Mutating a minibinder against a Leptospira phosphotyrosine protein phosphatase

The target was the phosphotyrosine protein phosphatase from Leptospira koniambonensis.

Target sequence: MKRFLFVCSMNRLRSPTAETIFSTIDGIDVRSAGTDKNAENPISADEIEWADCIIAMENRQRNILLKKFKSLLRDKRLIVLGIPDDYEYMDPELISILKVKMYPIFGIAV

Starting binder sequence: QMTIFDQMYQQVQQLLQQEGLPQITYEEFQEEIQELMNDLRQNAGMQSEEQFAPYFPPMIELLIAIVARRRRKARRGDDDDDDDRRRRRRRQQ

In silico complex, binder last:
């Protein structure tokens, strides 16, 4: 079981969409969190330790993660998707972008 | 002889027509596909066209969604309101 943690700022739009659409994929486990202290699920050391791979939406989240959790991230794979804060929760275009960028990482073709 | 990209482009144009959506140029198609392939080279270590082939269907889906979103924005006359909203969100983020 490979564990993926999706991270955006507020954990309301981008990262929860990823969690929702990928939650049914066999062989992976997904969670989502936010870098903002007021996020729906603010990221914690426990979430970082749980993850095998951390997927940030933008460099902004990557930079915050590295600043706060540098030692915990040393042995973790950290990927930035480059998905801007332009989408509502479950936006069809957001879903399509997430699938295109993540399916090859999961090793899934549709 | 048709390339895989020529075949993908024809499929995209056919799907756009079936959905009643505007056509895109071959240049726009190529730009989008190459950008996605570059991301996958960096993030998934993919290099050859054969490695990309299983993932072309979701790329086609994405192009359809992009065109659909552009049409929704154009029909609402969103340029001024969207610019203001994006500026406010960037300042808050």

Nothing here was measured in a lab, and both the structures and the outcomes were computed.

The first candidate carried A65L, and its predicted hold on the target tightened greatly. Ala65, in the binder's third helix, had rested against the target's Glu93. Leucine reached toward Pro92, Glu93 and Ser96, though it only grazed them. A larger nonpolar side chain may have covered this stretch of target helix better, but such light contacts did not explain the size of the gain. This candidate became the parent sequence.

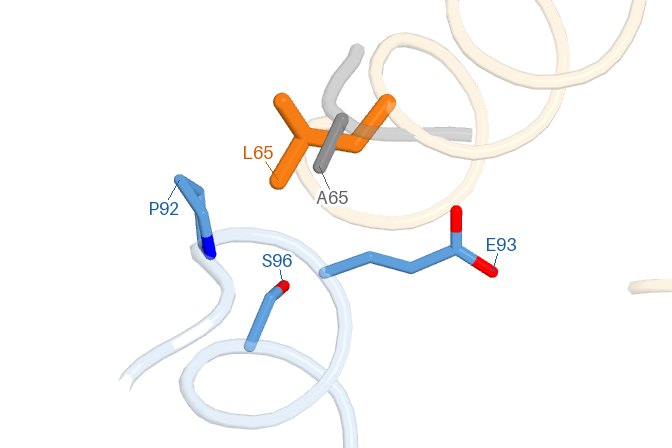
A65L beside the target's Pro92, Glu93 and Ser96, with the old side chain in gray, the new one in orange and target residues in blue. Dashes in these pictures mark polar contacts in a single prediction; the text counts only contacts that most of the models share.

With L62A, the binder was predicted to bind much less readily than the parent sequence. Leu62, one turn earlier in the same helix, had lain across the target's Ser96, Ile97 and Val100, whereas alanine reached only Val100. The binder's Leu36 also lost Val100, while its Asn43 picked up Ile105. Trimming leucine to a methyl group probably left a largely hydrophobic patch poorly filled, and Leu62 stayed.

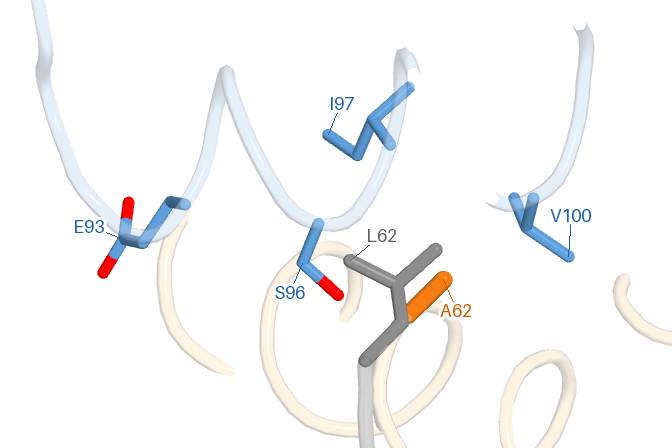
L62A with the target's Glu93, Ser96, Ile97 and Val100.

Compared with the parent sequence, the candidate carrying L40I showed essentially no change in predicted affinity. In the binder's second helix, Leu40 had touched the target's Lys101 and Pro104, and isoleucine kept only Pro104. Elsewhere, the binder's Asn43 gained Ile105 and its Arg69 stopped packing against Glu93. Either branched hydrophobic residue seemed adequate here, and the mutation was not kept.

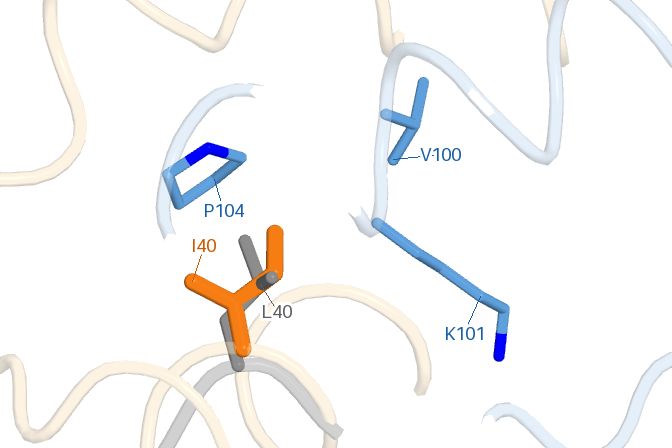
L40I with the target's Val100, Lys101 and Pro104.

For P58L, the computed change in binding was an increase. Pro58, in the third helix, had met only the target's Val110. Leucine kept that contact and extended to Lys99 and Tyr103, whose hydrocarbon stem and aromatic ring both make good partners for a nonpolar side chain. This wider coverage probably outweighed two losses, the contact of the binder's Tyr55 with Ala109 and the hydrogen bond from its Arg69 to the backbone of Asp86. Replacing proline may also have suited the helix. The parent sequence now carried A65L+P58L.

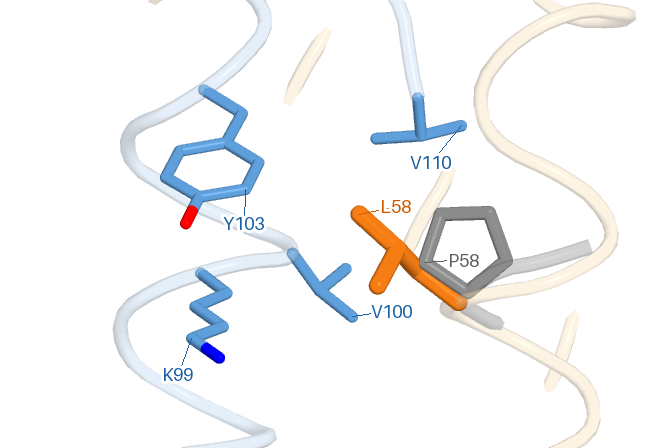
P58L with the target's Lys99, Val100, Tyr103 and Val110.

Predicted affinity after R87I turned out about the same. Arg87, in the binder's fourth helix, had only brushed the target's Asp85, and isoleucine made no lasting contact. The binder's Arg69 regained its hydrogen bond to Asp86. A positive charge near an aspartate can look useful, but this one apparently contributed little. The parent sequence stayed as it was.

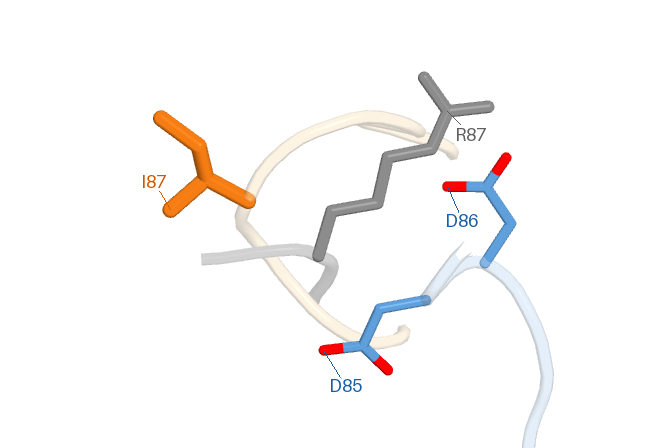
R87I with the target's Asp85 and Asp86.

Next came P57N, which left modelled binding essentially unaffected. Although position 57 sat next to Leu58 in the third helix, neither proline nor asparagine engaged the target consistently. Removing a proline was evidently not enough in itself to help, at least here, and the mutation was dropped.

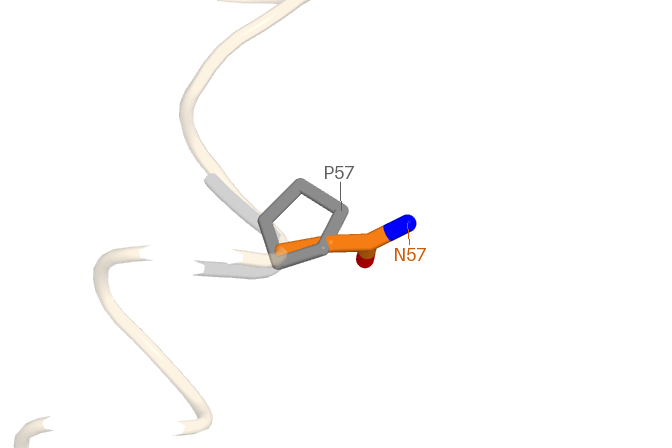
P57N, with no target residue close enough to be drawn.

With L62Y, the binder's predicted grip loosened. Tyrosine still reached the target's Ile97 and Val100 from the third helix but lost the contact leucine had made with Ser96, while the binder's Leu58 gained Val100. Taken with the alanine result, this suggested that the patch needed both bulk and a suitable shape. A flat ring with a polar tip probably fitted less well than leucine, which was retained.

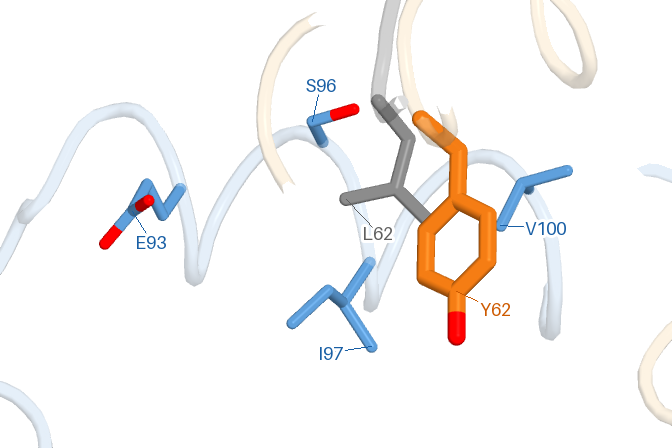
L62Y with the target's Glu93, Ser96, Ile97 and Val100.

L62A was then tried on the parent sequence containing Leu58, and the binder was expected to bind far less readily. As before, alanine gave up the target's Ser96 and Ile97 and kept only Val100. The binder's Leu58 and Met59 both gained contact with Val100, and its Arg69 bonded to the Asp86 backbone, but these did not compensate. A large loss in two backgrounds made a strong case for keeping Leu62.

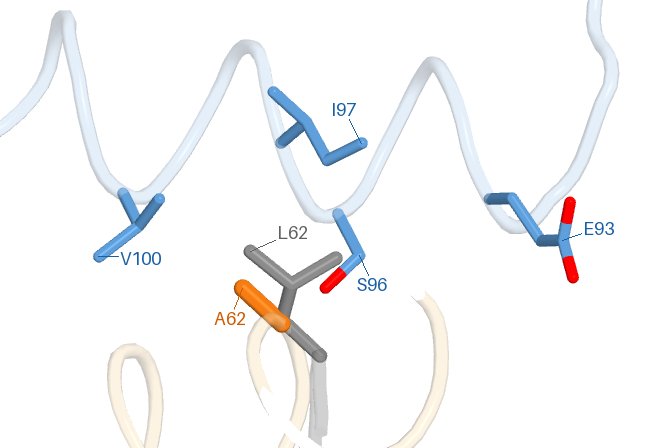
L62A in the Leu58 background, with the target's Glu93, Ser96, Ile97 and Val100.

Relative to the parent sequence, the A44L candidate showed a loss of predicted affinity. Ala44, in the second helix, had sat against the target's Pro104. Leucine added Ile105, and the binder's Leu58 gained Val100. However, the binder's Leu40 lost Lys101, its Met46 lost Pro104 and its Leu65 lost Glu93. The extra bulk may have nudged the binder out of a snug fit, so Ala44 stayed.

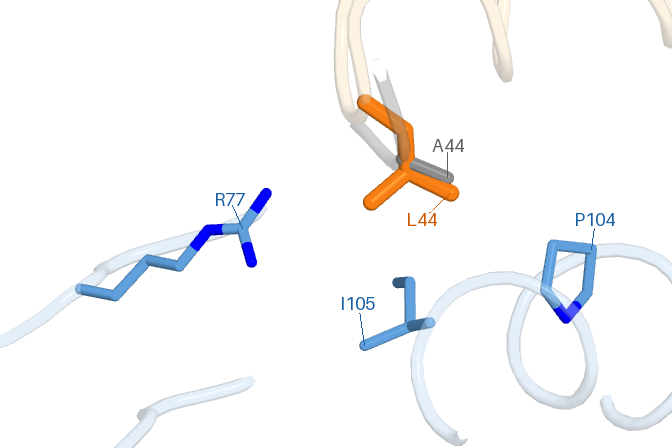
A44L with the target's Arg77, Pro104 and Ile105.

For E35D, the computed change in binding was negligible. Neither acidic side chain made a stable contact with the target from this spot in the second helix, which probably explained why shortening it mattered so little. The binder's Leu58 gained Val100, and its Arg69 traded packing on Glu93 for the hydrogen bond to Asp86. The mutation was not carried forward.

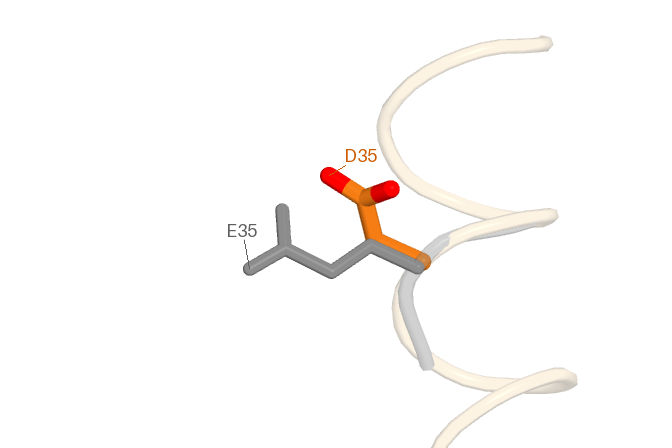
E35D, with no target residue near enough to be shown.

Following M46F, predicted affinity came out roughly unchanged. Met46, in the loop after the second helix, had leaned on the target's Pro104, and phenylalanine did the same. The binder's Leu40 lost Lys101, while its Arg69 again bonded to Asp86. The loop seemed able to accommodate either hydrophobic side chain, but the ring found no new partner, and methionine remained.

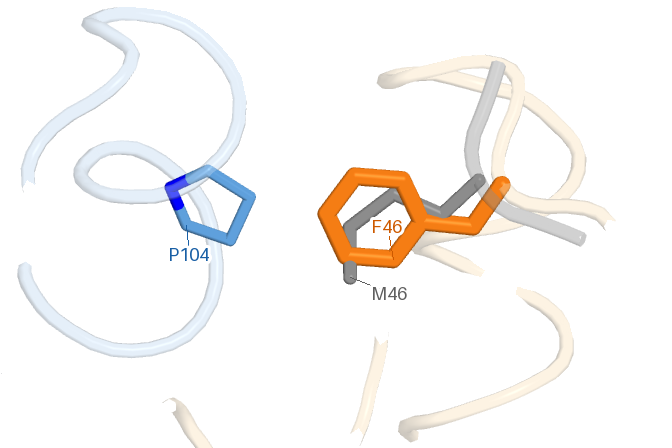
M46F with the target's Pro104.

The next candidate had Q92Y, and modelled binding was largely unaffected. Gln92, in the binder's C-terminal tail, had formed a backbone-to-backbone hydrogen bond with the target's Met10 and another from its backbone to Asp85. Tyrosine held no persistent contact, and the binder's Arg69 regained its bond to Asp86. The tail's hydrogen bonds therefore looked dispensable, and the parent sequence was kept.

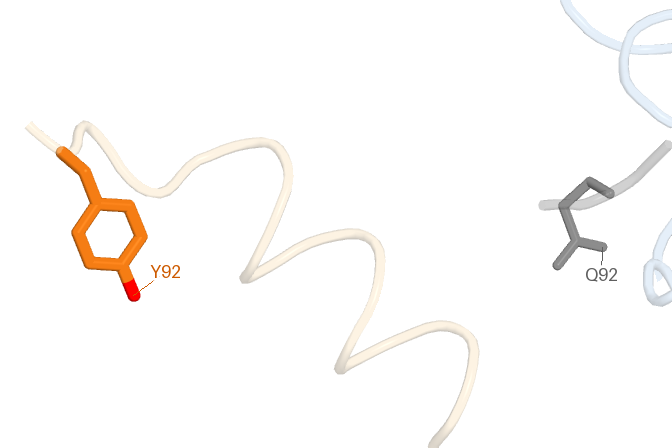
Q92Y, with the old binder laid onto the new pose and no target residue close enough to be drawn.

With Q92N, the predicted hold on the target stayed about the same. Asparagine preserved glutamine's amide on a shorter side chain, yet it too lost the bonds to the target's Met10 and Asp85, while the binder's Arg69 bond to Asp86 returned. That even a conservative mutation disturbed these contacts suggested a loosely placed tail. It was not kept.

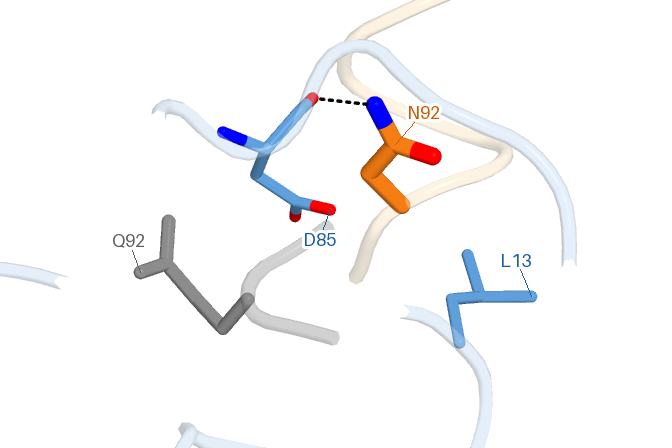
Q92N with the target's Leu13 and Asp85, the old binder being laid onto the new pose.

Carrying Q92G, the binder was expected to bind much as before. Glycine likewise lost the target's Met10 and Asp85, and the same Arg69 bond reappeared. With aromatic, polar and absent side chains all faring alike, position 92 seemed to add little to the interface. The parent sequence kept its glutamine.

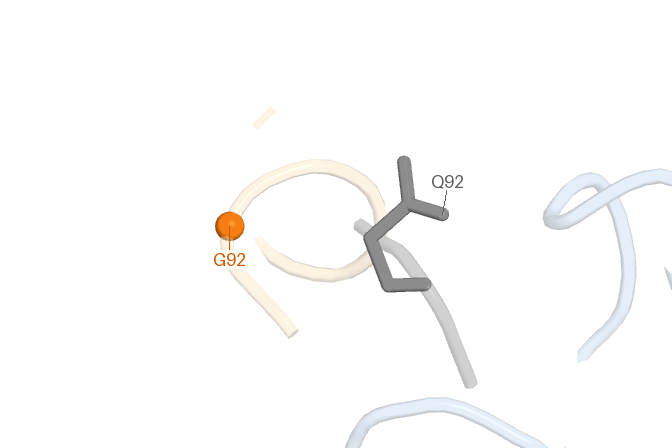
Q92G, with the old binder overlaid on the new pose and no target residue within drawing range.

Against the parent sequence, R86K showed no real change in predicted affinity. The mutation kept a positive charge in the fourth helix, where neither arginine nor lysine made regular contact with the target. There was apparently no interaction to gain or lose, and arginine stayed.

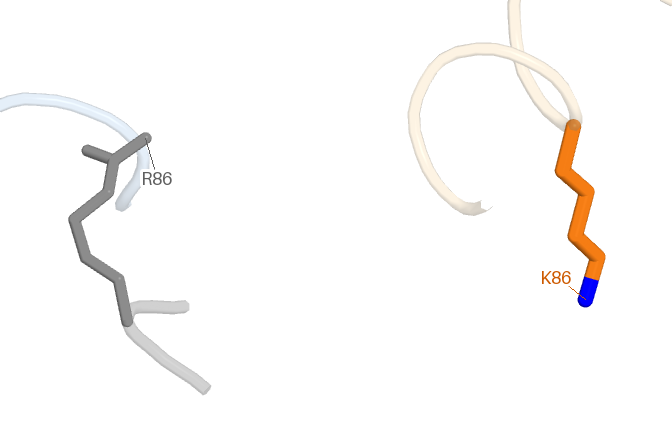
R86K, with the old binder laid onto the new pose and no target residue near enough to be shown.

For A44I, the computed change in binding was a decrease. Like leucine at this second-helix position, isoleucine kept the target's Pro104 and added Ile105, and the binder's Leu58 gained Val100. This time no contacts were lost, so the contacts alone did not explain the drop. Since both larger residues did worse, limited room beside Pro104 was the likeliest reading, and alanine was retained.

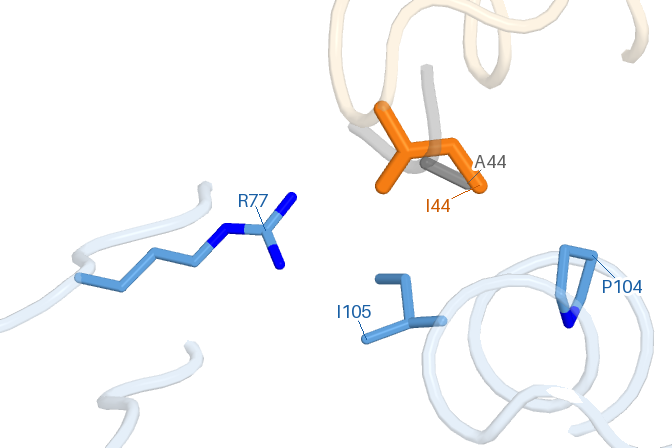
A44I with the target's Arg77, Pro104 and Ile105.

The best design overall was A65L+P58L. It was predicted to bind far better than the starting binder, and its interface was modelled with confidence.

Final binder sequence: QMTIFDQMYQQVQQLLQQEGLPQITYEEFQEEIQELMNDLRQNAGMQSEEQFAPYFPLMIELLILIVARRRRKARRGDDDDDDDRRRRRRRQQ

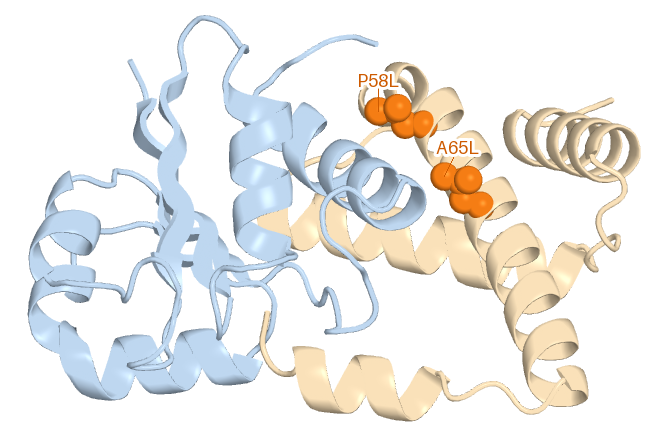
The whole final complex, with the target in pale blue, the binder in pale orange and the side chains that differ from the start as orange spheres.

For this target, the predictions favored a row of leucines on the binder's third helix: Leu58 against the target's Lys99, Tyr103 and Val110, Leu62 against Ser96, Ile97 and Val100, and Leu65 beside Glu93. Around the target's Pro104, they favored a small alanine at binder position 44, while accepting leucine or isoleucine at 40 and methionine or phenylalanine at 46.

The modelled interface also included the binder's Leu36 on Val100, Tyr55 on Tyr103, Pro104 and Ile108, and Asn43 hydrogen bonding to Arg77 and Val80. Salt bridges linked the binder's Asp39 to Lys101, Arg69 to Asp91 and Glu93, and Arg90 to Glu88. None of these binder residues was mutated, so their importance remained untested.

The changes to avoid, going by the predictions, were shrinking Leu62, replacing it with tyrosine, and putting a bulky aliphatic residue at 44. The mutations tried at 35, 57, 86, 87 and 92 made little difference, so the predictions favored well-fitted hydrophobic packing over adjustments to the periphery or the tail.